Picture a glutamine on a strand of our target, a DUF4124 domain-containing protein, with a 66-residue helical minibinder gathered around it. Every structure and outcome you will see here is computed rather than measured, so even plausible effects on binding are only predictions.

Here is the target: MLSSLLTSALALALLAGPAPGWDGVYSYTQDGGRTAGGSPILVTWRLTLKGEACEFHGEGFQTLETFQCTAHATPQGLEVRFLRYPPPATGNRFGVEVYKPGAPLFTLSRLQGRVLTRWTGFVPDEGVARSPAPYLKKVK

And here is the starting binder: MTAKERLEEVKDDPDLTAEEAFEATKKIIEKFIKDPKLKEKALKELEKSKSGSIPRAIKLLIKLLE

The two are predicted to dock like this:
């Protein structure tokens, strides 16, 4: 009887997984100013979350990158971890394996209904804050 | 033209894709950096571009060449 209850509690702890309130699409547009010729330097990063699965994509000025990722519930919100480059690739767009499977990329949290991002293993630009700040915003 | 000046041209070219900017940058390092130790360091810096963002990599390379 006691062993059965402990087993059930452990099984529930092992099944404590996705935070379904995070599903959706999130966007952040990085503004790098302008080139010497006046062209805007813009890169848009998009996070698509569905359950524990995710995709993180960046596209813009001299930038094209896609990661497949996993989302992991935490007490503070959600941790996004690198899974793989989209097959058949085994490295980034340039053939380089920058991240290993399981590497943390960033976290999401909420403050008064606003989504905050803390960049960890992935950094979109040198000038971003490394504390939680409103980078990725839910767009749908 | 110096390697630094050539890198500035790549960084300011809005017509290059990420792949074209990477290849142009790699060619500049290979052709115009003569010191083998500095060349190897520059190629490693280019390889470590975490965001796939060539402008960030080029800014770091220009600092390396200072």
């Amino acid at each position: 009887m006691l062993s059965s209850l402990l087993t059930s509690a452990l099984a529930l702890a092992l099944l404590a997984g996705p935070a379904p309130g995070w599903d959706g699409v999130y966007s952040y547009t990085q503004d790098g100013g302008r080139t010497a010729g006046g062209s805007p330097i813009l890169v848009t990063w998009r996070l698509t979350l569905k359950g524990e699965a995710c995709e993180f994509h960046g596209e813009g000025f001299q930038t094209l990158e896609t990661f497949q990722c996993t989302a992991h519930a935490t007490p503070q919100g959600l941790e996004v971890r690198f899974l793989r480059y989209p097959p058949p690739a085994t490295g980034n767009r340039f053939g380089v394996e920058v991240y290993k499977p399981g590497a943390p990329l960033f976290t999401l949290s909420r403050l008064q209904g606003r989504v905050l991002t803390r960049w960890t293993g992935f950094v979109p630009d040198e000038g971003v804050a490394r504390s939680p700040a409103p980078y990725l915003k839910k767009v749908k | 033209m110096t390697a630094k000046e050539r890198l500035e041209e790549v960084k300011d070219d809005p017509d290059l894709t990420a792949e074209e900017a990477f290849e142009a940058t790699k060619k500049i390092i290979e052709k115009f950096i003569k010191d083998p130790k500095l060349k190897e360091k520059a190629l490693k810096e280019l390889e470590k571009s975490k965001s796939g963002s060539i402008p960030r990599a080029i800014k770091l390379l220009i600092k390396l060449l200072e």

That glutamine is target Q62, which hydrogen-bonds to the binder's backbone at V10, D13 and I54. Elsewhere, the target's loops offer aromatic rings, including F61, F94 and F122, and an acidic stretch at D125 and E126. Each candidate is made from the current lead and compared with it, beginning with the starting binder.

We begin in the binder's first helix with V10→Y, at a valine whose backbone bonds to target Q62. This is predicted to be severely damaging. No reliable bound arrangement emerges, so we can only suspect that the ring is too large for the space.

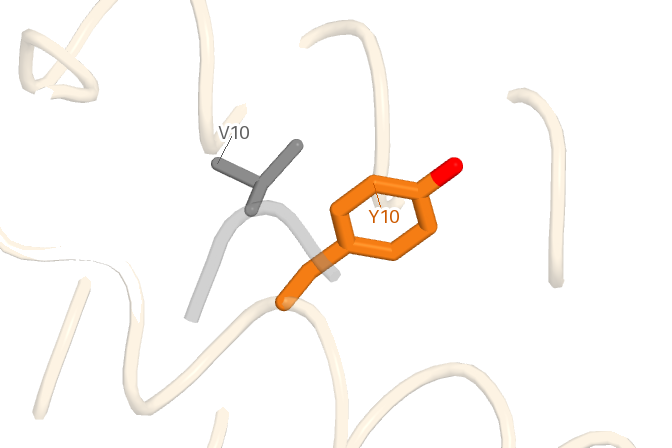
Close-up of V10→Y, with the old side chain gray and the new one orange; target residues, blue in these views, are too distant to appear here. Here and below, any dashes link polar atoms that lie close in one sampled model; some don't hold up in repeat predictions, and the text doesn't count them.

Binder D13, in the following loop, also offers its backbone to target Q62, and the substitution is D13→A. The candidate ranks worse. Alanine keeps that bond, but binder I54 loses its own to Q62, so the aspartate may help position the surrounding structure.

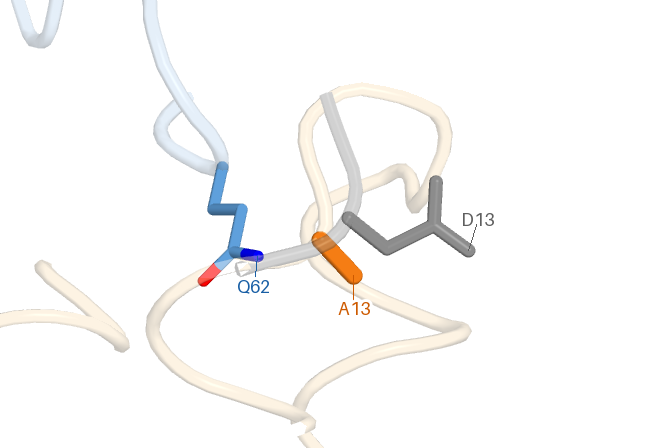
D13→A beside target Q62.

Now take V10→H, another ring in place of the valine bonded to target Q62. It underperforms badly in silico. The binder cannot be placed with confidence, and poor accommodation of the ring is again a possibility.

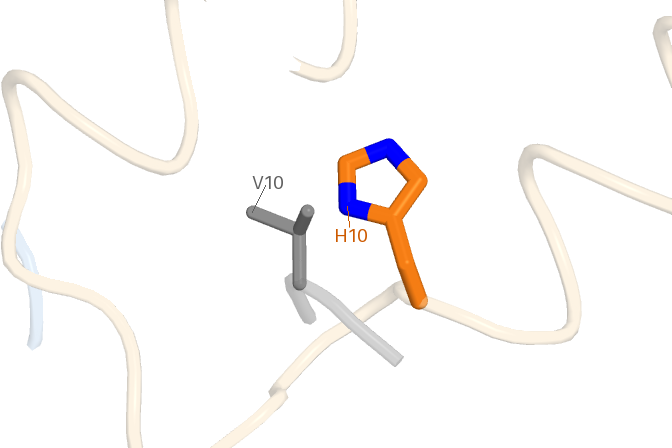
V10→H, with no target residue in range.

Binder S51 sits in a loop against target W45 and F122, and S51→G removes its side chain. The substitution is predicted to be damaging. Glycine only grazes target W45, E65, F67 and F122, which suggests a cost in packing and perhaps a looser loop.

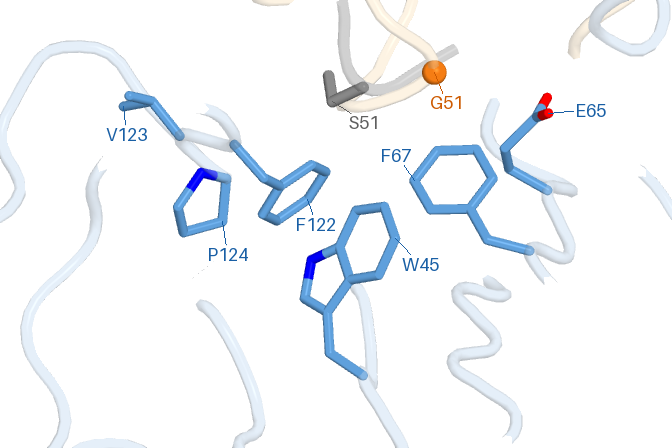
S51→G among target W45, E65, F67 and F122.

What about S51→D, putting an acid where serine meets those same rings? The ranking is essentially unchanged. Aspartate stays against target F122 and hydrogen-bonds to target Y99. Binder G52 gains a backbone bond to target L64 while binder K50 loses its bond to Y99, so gains and losses may cancel.

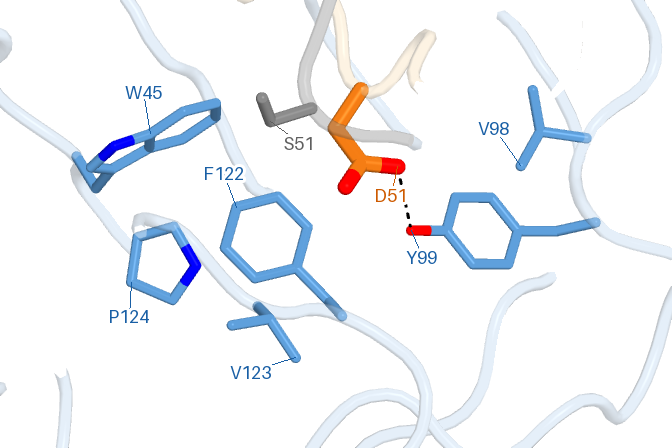
S51→D with target W45, Y99 and F122.

With V10→E, we put a charge on the position whose backbone meets target Q62. This candidate ranks far worse. There is no trustworthy complex to inspect, but a long, charged side chain may disturb packing that the compact valine supports.

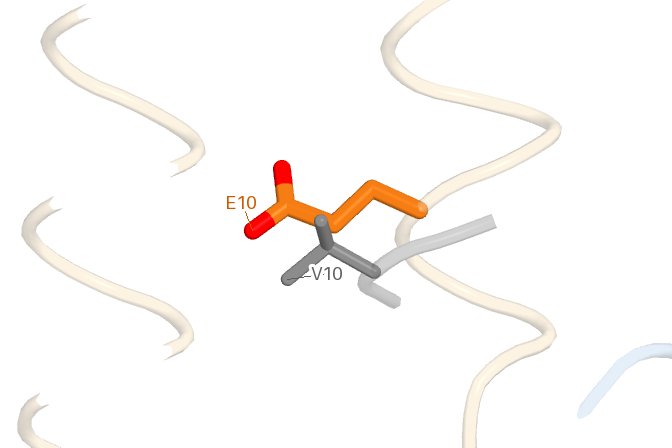
V10→E, with no target residue close enough to draw.

In the binder's second helix, A21 rests against target Q62, and A21→T adds a branched, polar side chain. The prediction is strongly damaging. No dependable binding geometry results; threonine may crowd the glutamine, and it generally suits helices less well than alanine.

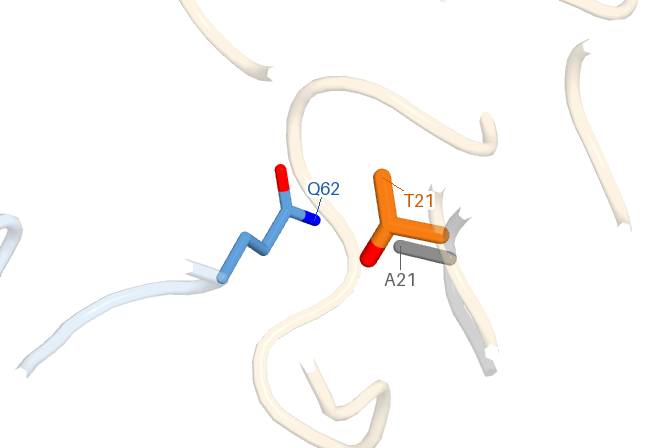
A21→T next to target Q62.

We return to the loop for D13→H, replacing the aspartate whose backbone bonds to target Q62. It underperforms in silico. That bond survives, but binder P14 leaves target S39 and binder R56 leaves target E126. As with alanine, the losses lie elsewhere, hinting that aspartate has a structural role.

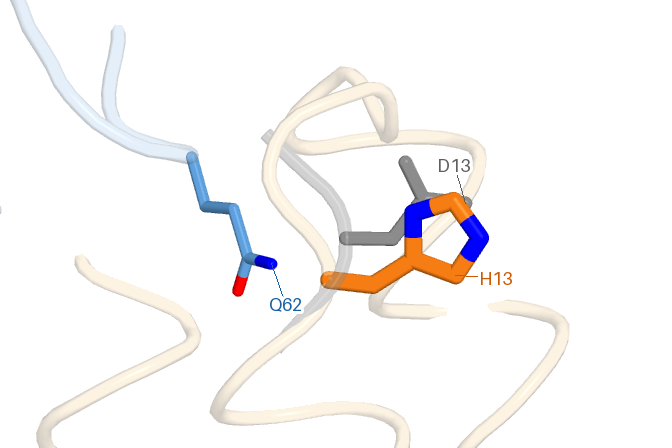
D13→H alongside target Q62.

Binder R56, in the fourth helix, lies against target D125 and E126. Consider R56→V. This ranks far better and becomes the current lead. Valine keeps contact with D125, and binder K63 forms a salt bridge with E126. There are losses too: the salt bridge from binder E19 to target R93, the packing of binder S51 against target F122, and the bond from binder I54 to target Q62. Perhaps the shorter side chain lets the helix settle against the acidic loop, though the contacts hardly explain so large a gain.

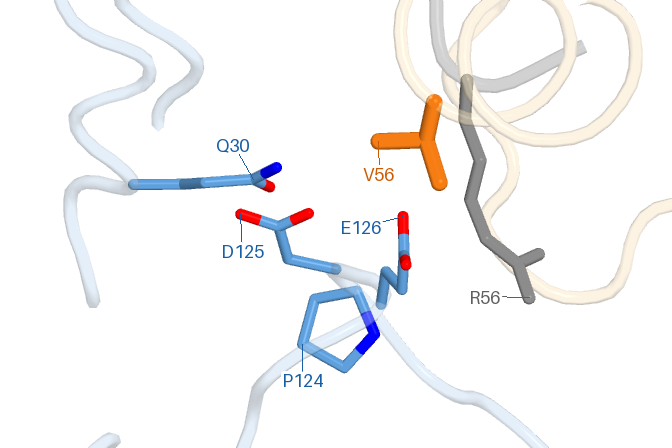
R56→V with target Q30, P124, D125 and E126.

In this lead, binder S51 only brushes target W45, F122, V123 and P124, and we try S51→K. The candidate ranks worse. Lysine reaches target V96 and V98, and the binder shifts. Binder E19 regains its salt bridge, but binder A18 and A21 come away from target Q62, which is probably the greater cost.

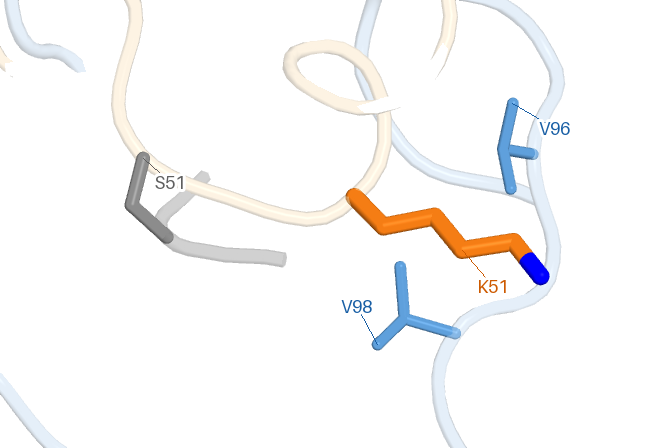
S51→K near target V96 and V98, with the old binder overlaid on the new pose.

Binder P55, early in the fourth helix, contacts target F61 and Q62. The substitution P55→I is predicted to be tolerated, with no real gain, so proline stays. Isoleucine retains F61, while binder I54 trades packing against target F94 for Q62, apparently an even exchange.

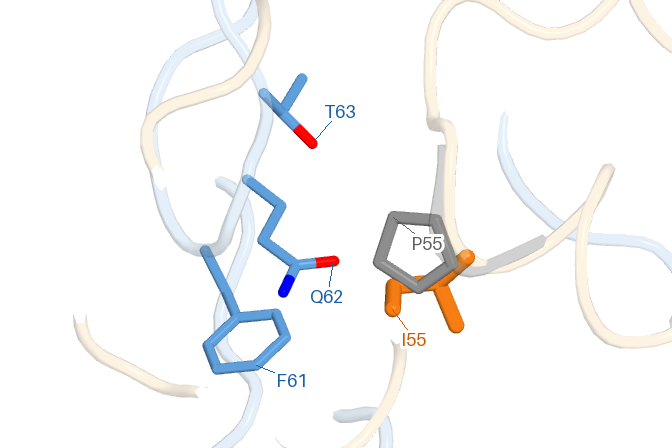
P55→I with target F61, Q62 and T63.

At the end of the first helix, binder D12 touches target T35 and hydrogen-bonds to the backbone of target A36. D12→N keeps the shape and removes the charge. It outperforms the current lead in silico and is carried forward. Asparagine preserves those contacts and also packs against A36. Binder A18 now meets target F94, binder S51 meets target P124, and binder E19 pairs with target R93 again. A neutral amide may be easier to bury here than a carboxylate.

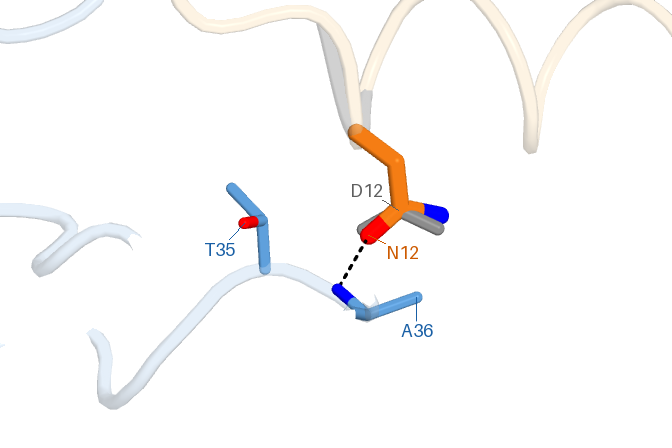
D12→N beside target T35 and A36.

Next door, binder K11 makes only glancing contact with target T35, F61 and Q62. With K11→F, the ranking holds about level, and we keep lysine. The ring does reach target I41, but that extra hydrophobic contact seems to bring no net benefit.

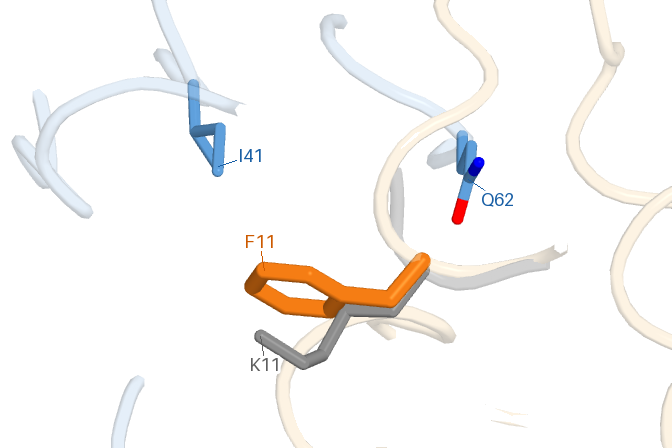
K11→F with target I41 and Q62.

Now N12→L replaces the amide that sits against target T35 and A36 and bonds to the A36 backbone. This is predicted to be highly damaging. Leucine merely skims target T35, I41 and F61, and the hydrogen bond is gone. Since aspartate and asparagine both make that bond, the position likely needs a polar group.

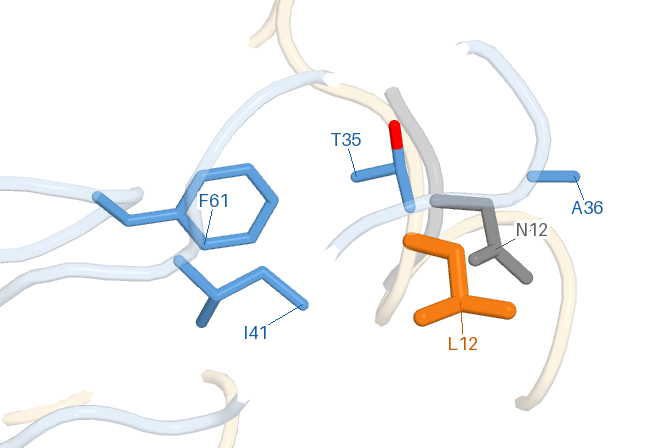
N12→L among target T35, A36, I41 and F61.

V10→I adds a carbon to the valine whose backbone engages target Q62. It is predicted to be tolerated, leaving the current lead in place. The bond persists, binder K48 gains contacts with target V96 and E97, and binder N12 loses its packing against target A36. Set beside tyrosine, histidine and glutamate, this suggests a preference for a branched aliphatic side chain.

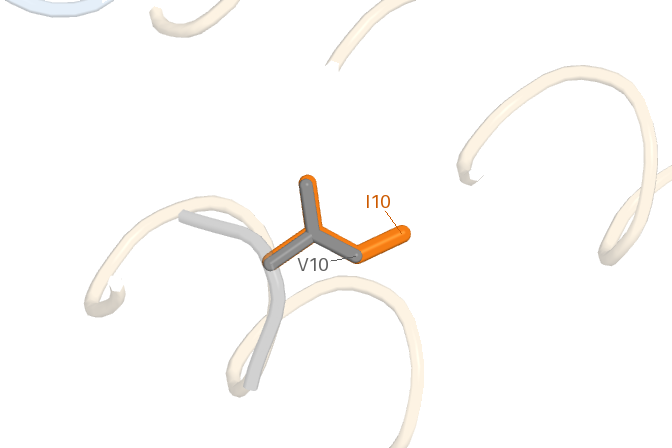
V10→I, with no target residue near enough to show.

Take P55→H, at the proline lying against target F61 and Q62. The candidate ranks better and becomes the current lead. Histidine packs against target I41 and F61 and hydrogen-bonds to the F61 backbone, while its own backbone bonds to Q62. A ring that can both pack and bond plausibly supplies what proline and isoleucine cannot.

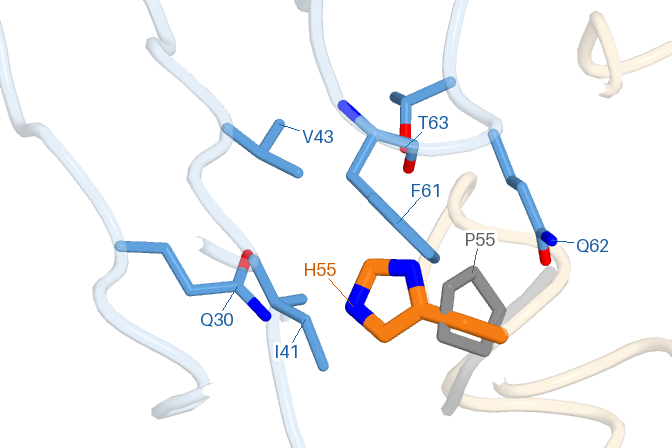
P55→H with target I41, F61 and Q62 among its neighbours.

H55→L puts an aliphatic side chain in place of that ring, where the binder meets target I41, F61 and Q62. It underperforms by a wide margin in silico. Leucine scarcely reaches I41 and F61, the hydrogen bonds vanish, and the binder's K50, S51 and S53 lose contacts with the target. Lost bonding cannot be the whole story, since isoleucine matches proline in an earlier lead; leucine's shape may also seat the binder poorly.

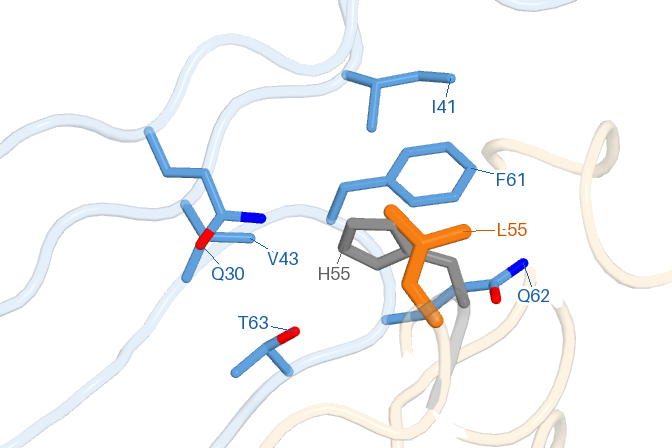
H55→L with target I41, V43, F61 and Q62.

The best design overall therefore carries D12→N, P55→H and R56→V. It ranks far better than the start, and its interface is predicted with confidence.

Here is its sequence: MTAKERLEEVKNDPDLTAEEAFEATKKIIEKFIKDPKLKEKALKELEKSKSGSIHVAIKLLIKLLE

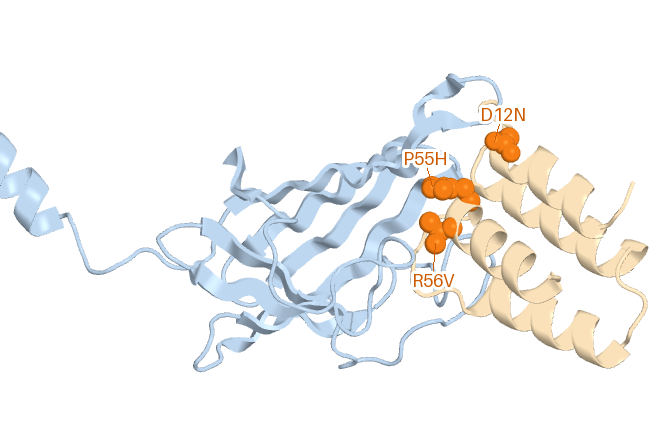
The whole final complex, with the target pale blue, the binder pale orange and side chains that differ from the start as orange spheres.

So what does this target want? The predictions favor surrounding target Q62 with backbone hydrogen bonds from binder positions 10, 13, 54 and 55, supported by the small A18 and A21. On the binder, they favor valine or isoleucine at 10, aspartate at 13, asparagine at 12 to meet the target's A36 backbone, and histidine at 55 to meet target F61. Beside target D125 and E126, they prefer a compact valine to arginine at binder 56, leaving the salt bridges to binder K59 and K63. Serine or aspartate serves at binder 51. They argue against rings or glutamate at binder 10, threonine at 21, alanine or histidine at 13, glycine or lysine at 51, and leucine at 12 or 55, where the favored side chains both pack and hydrogen-bond.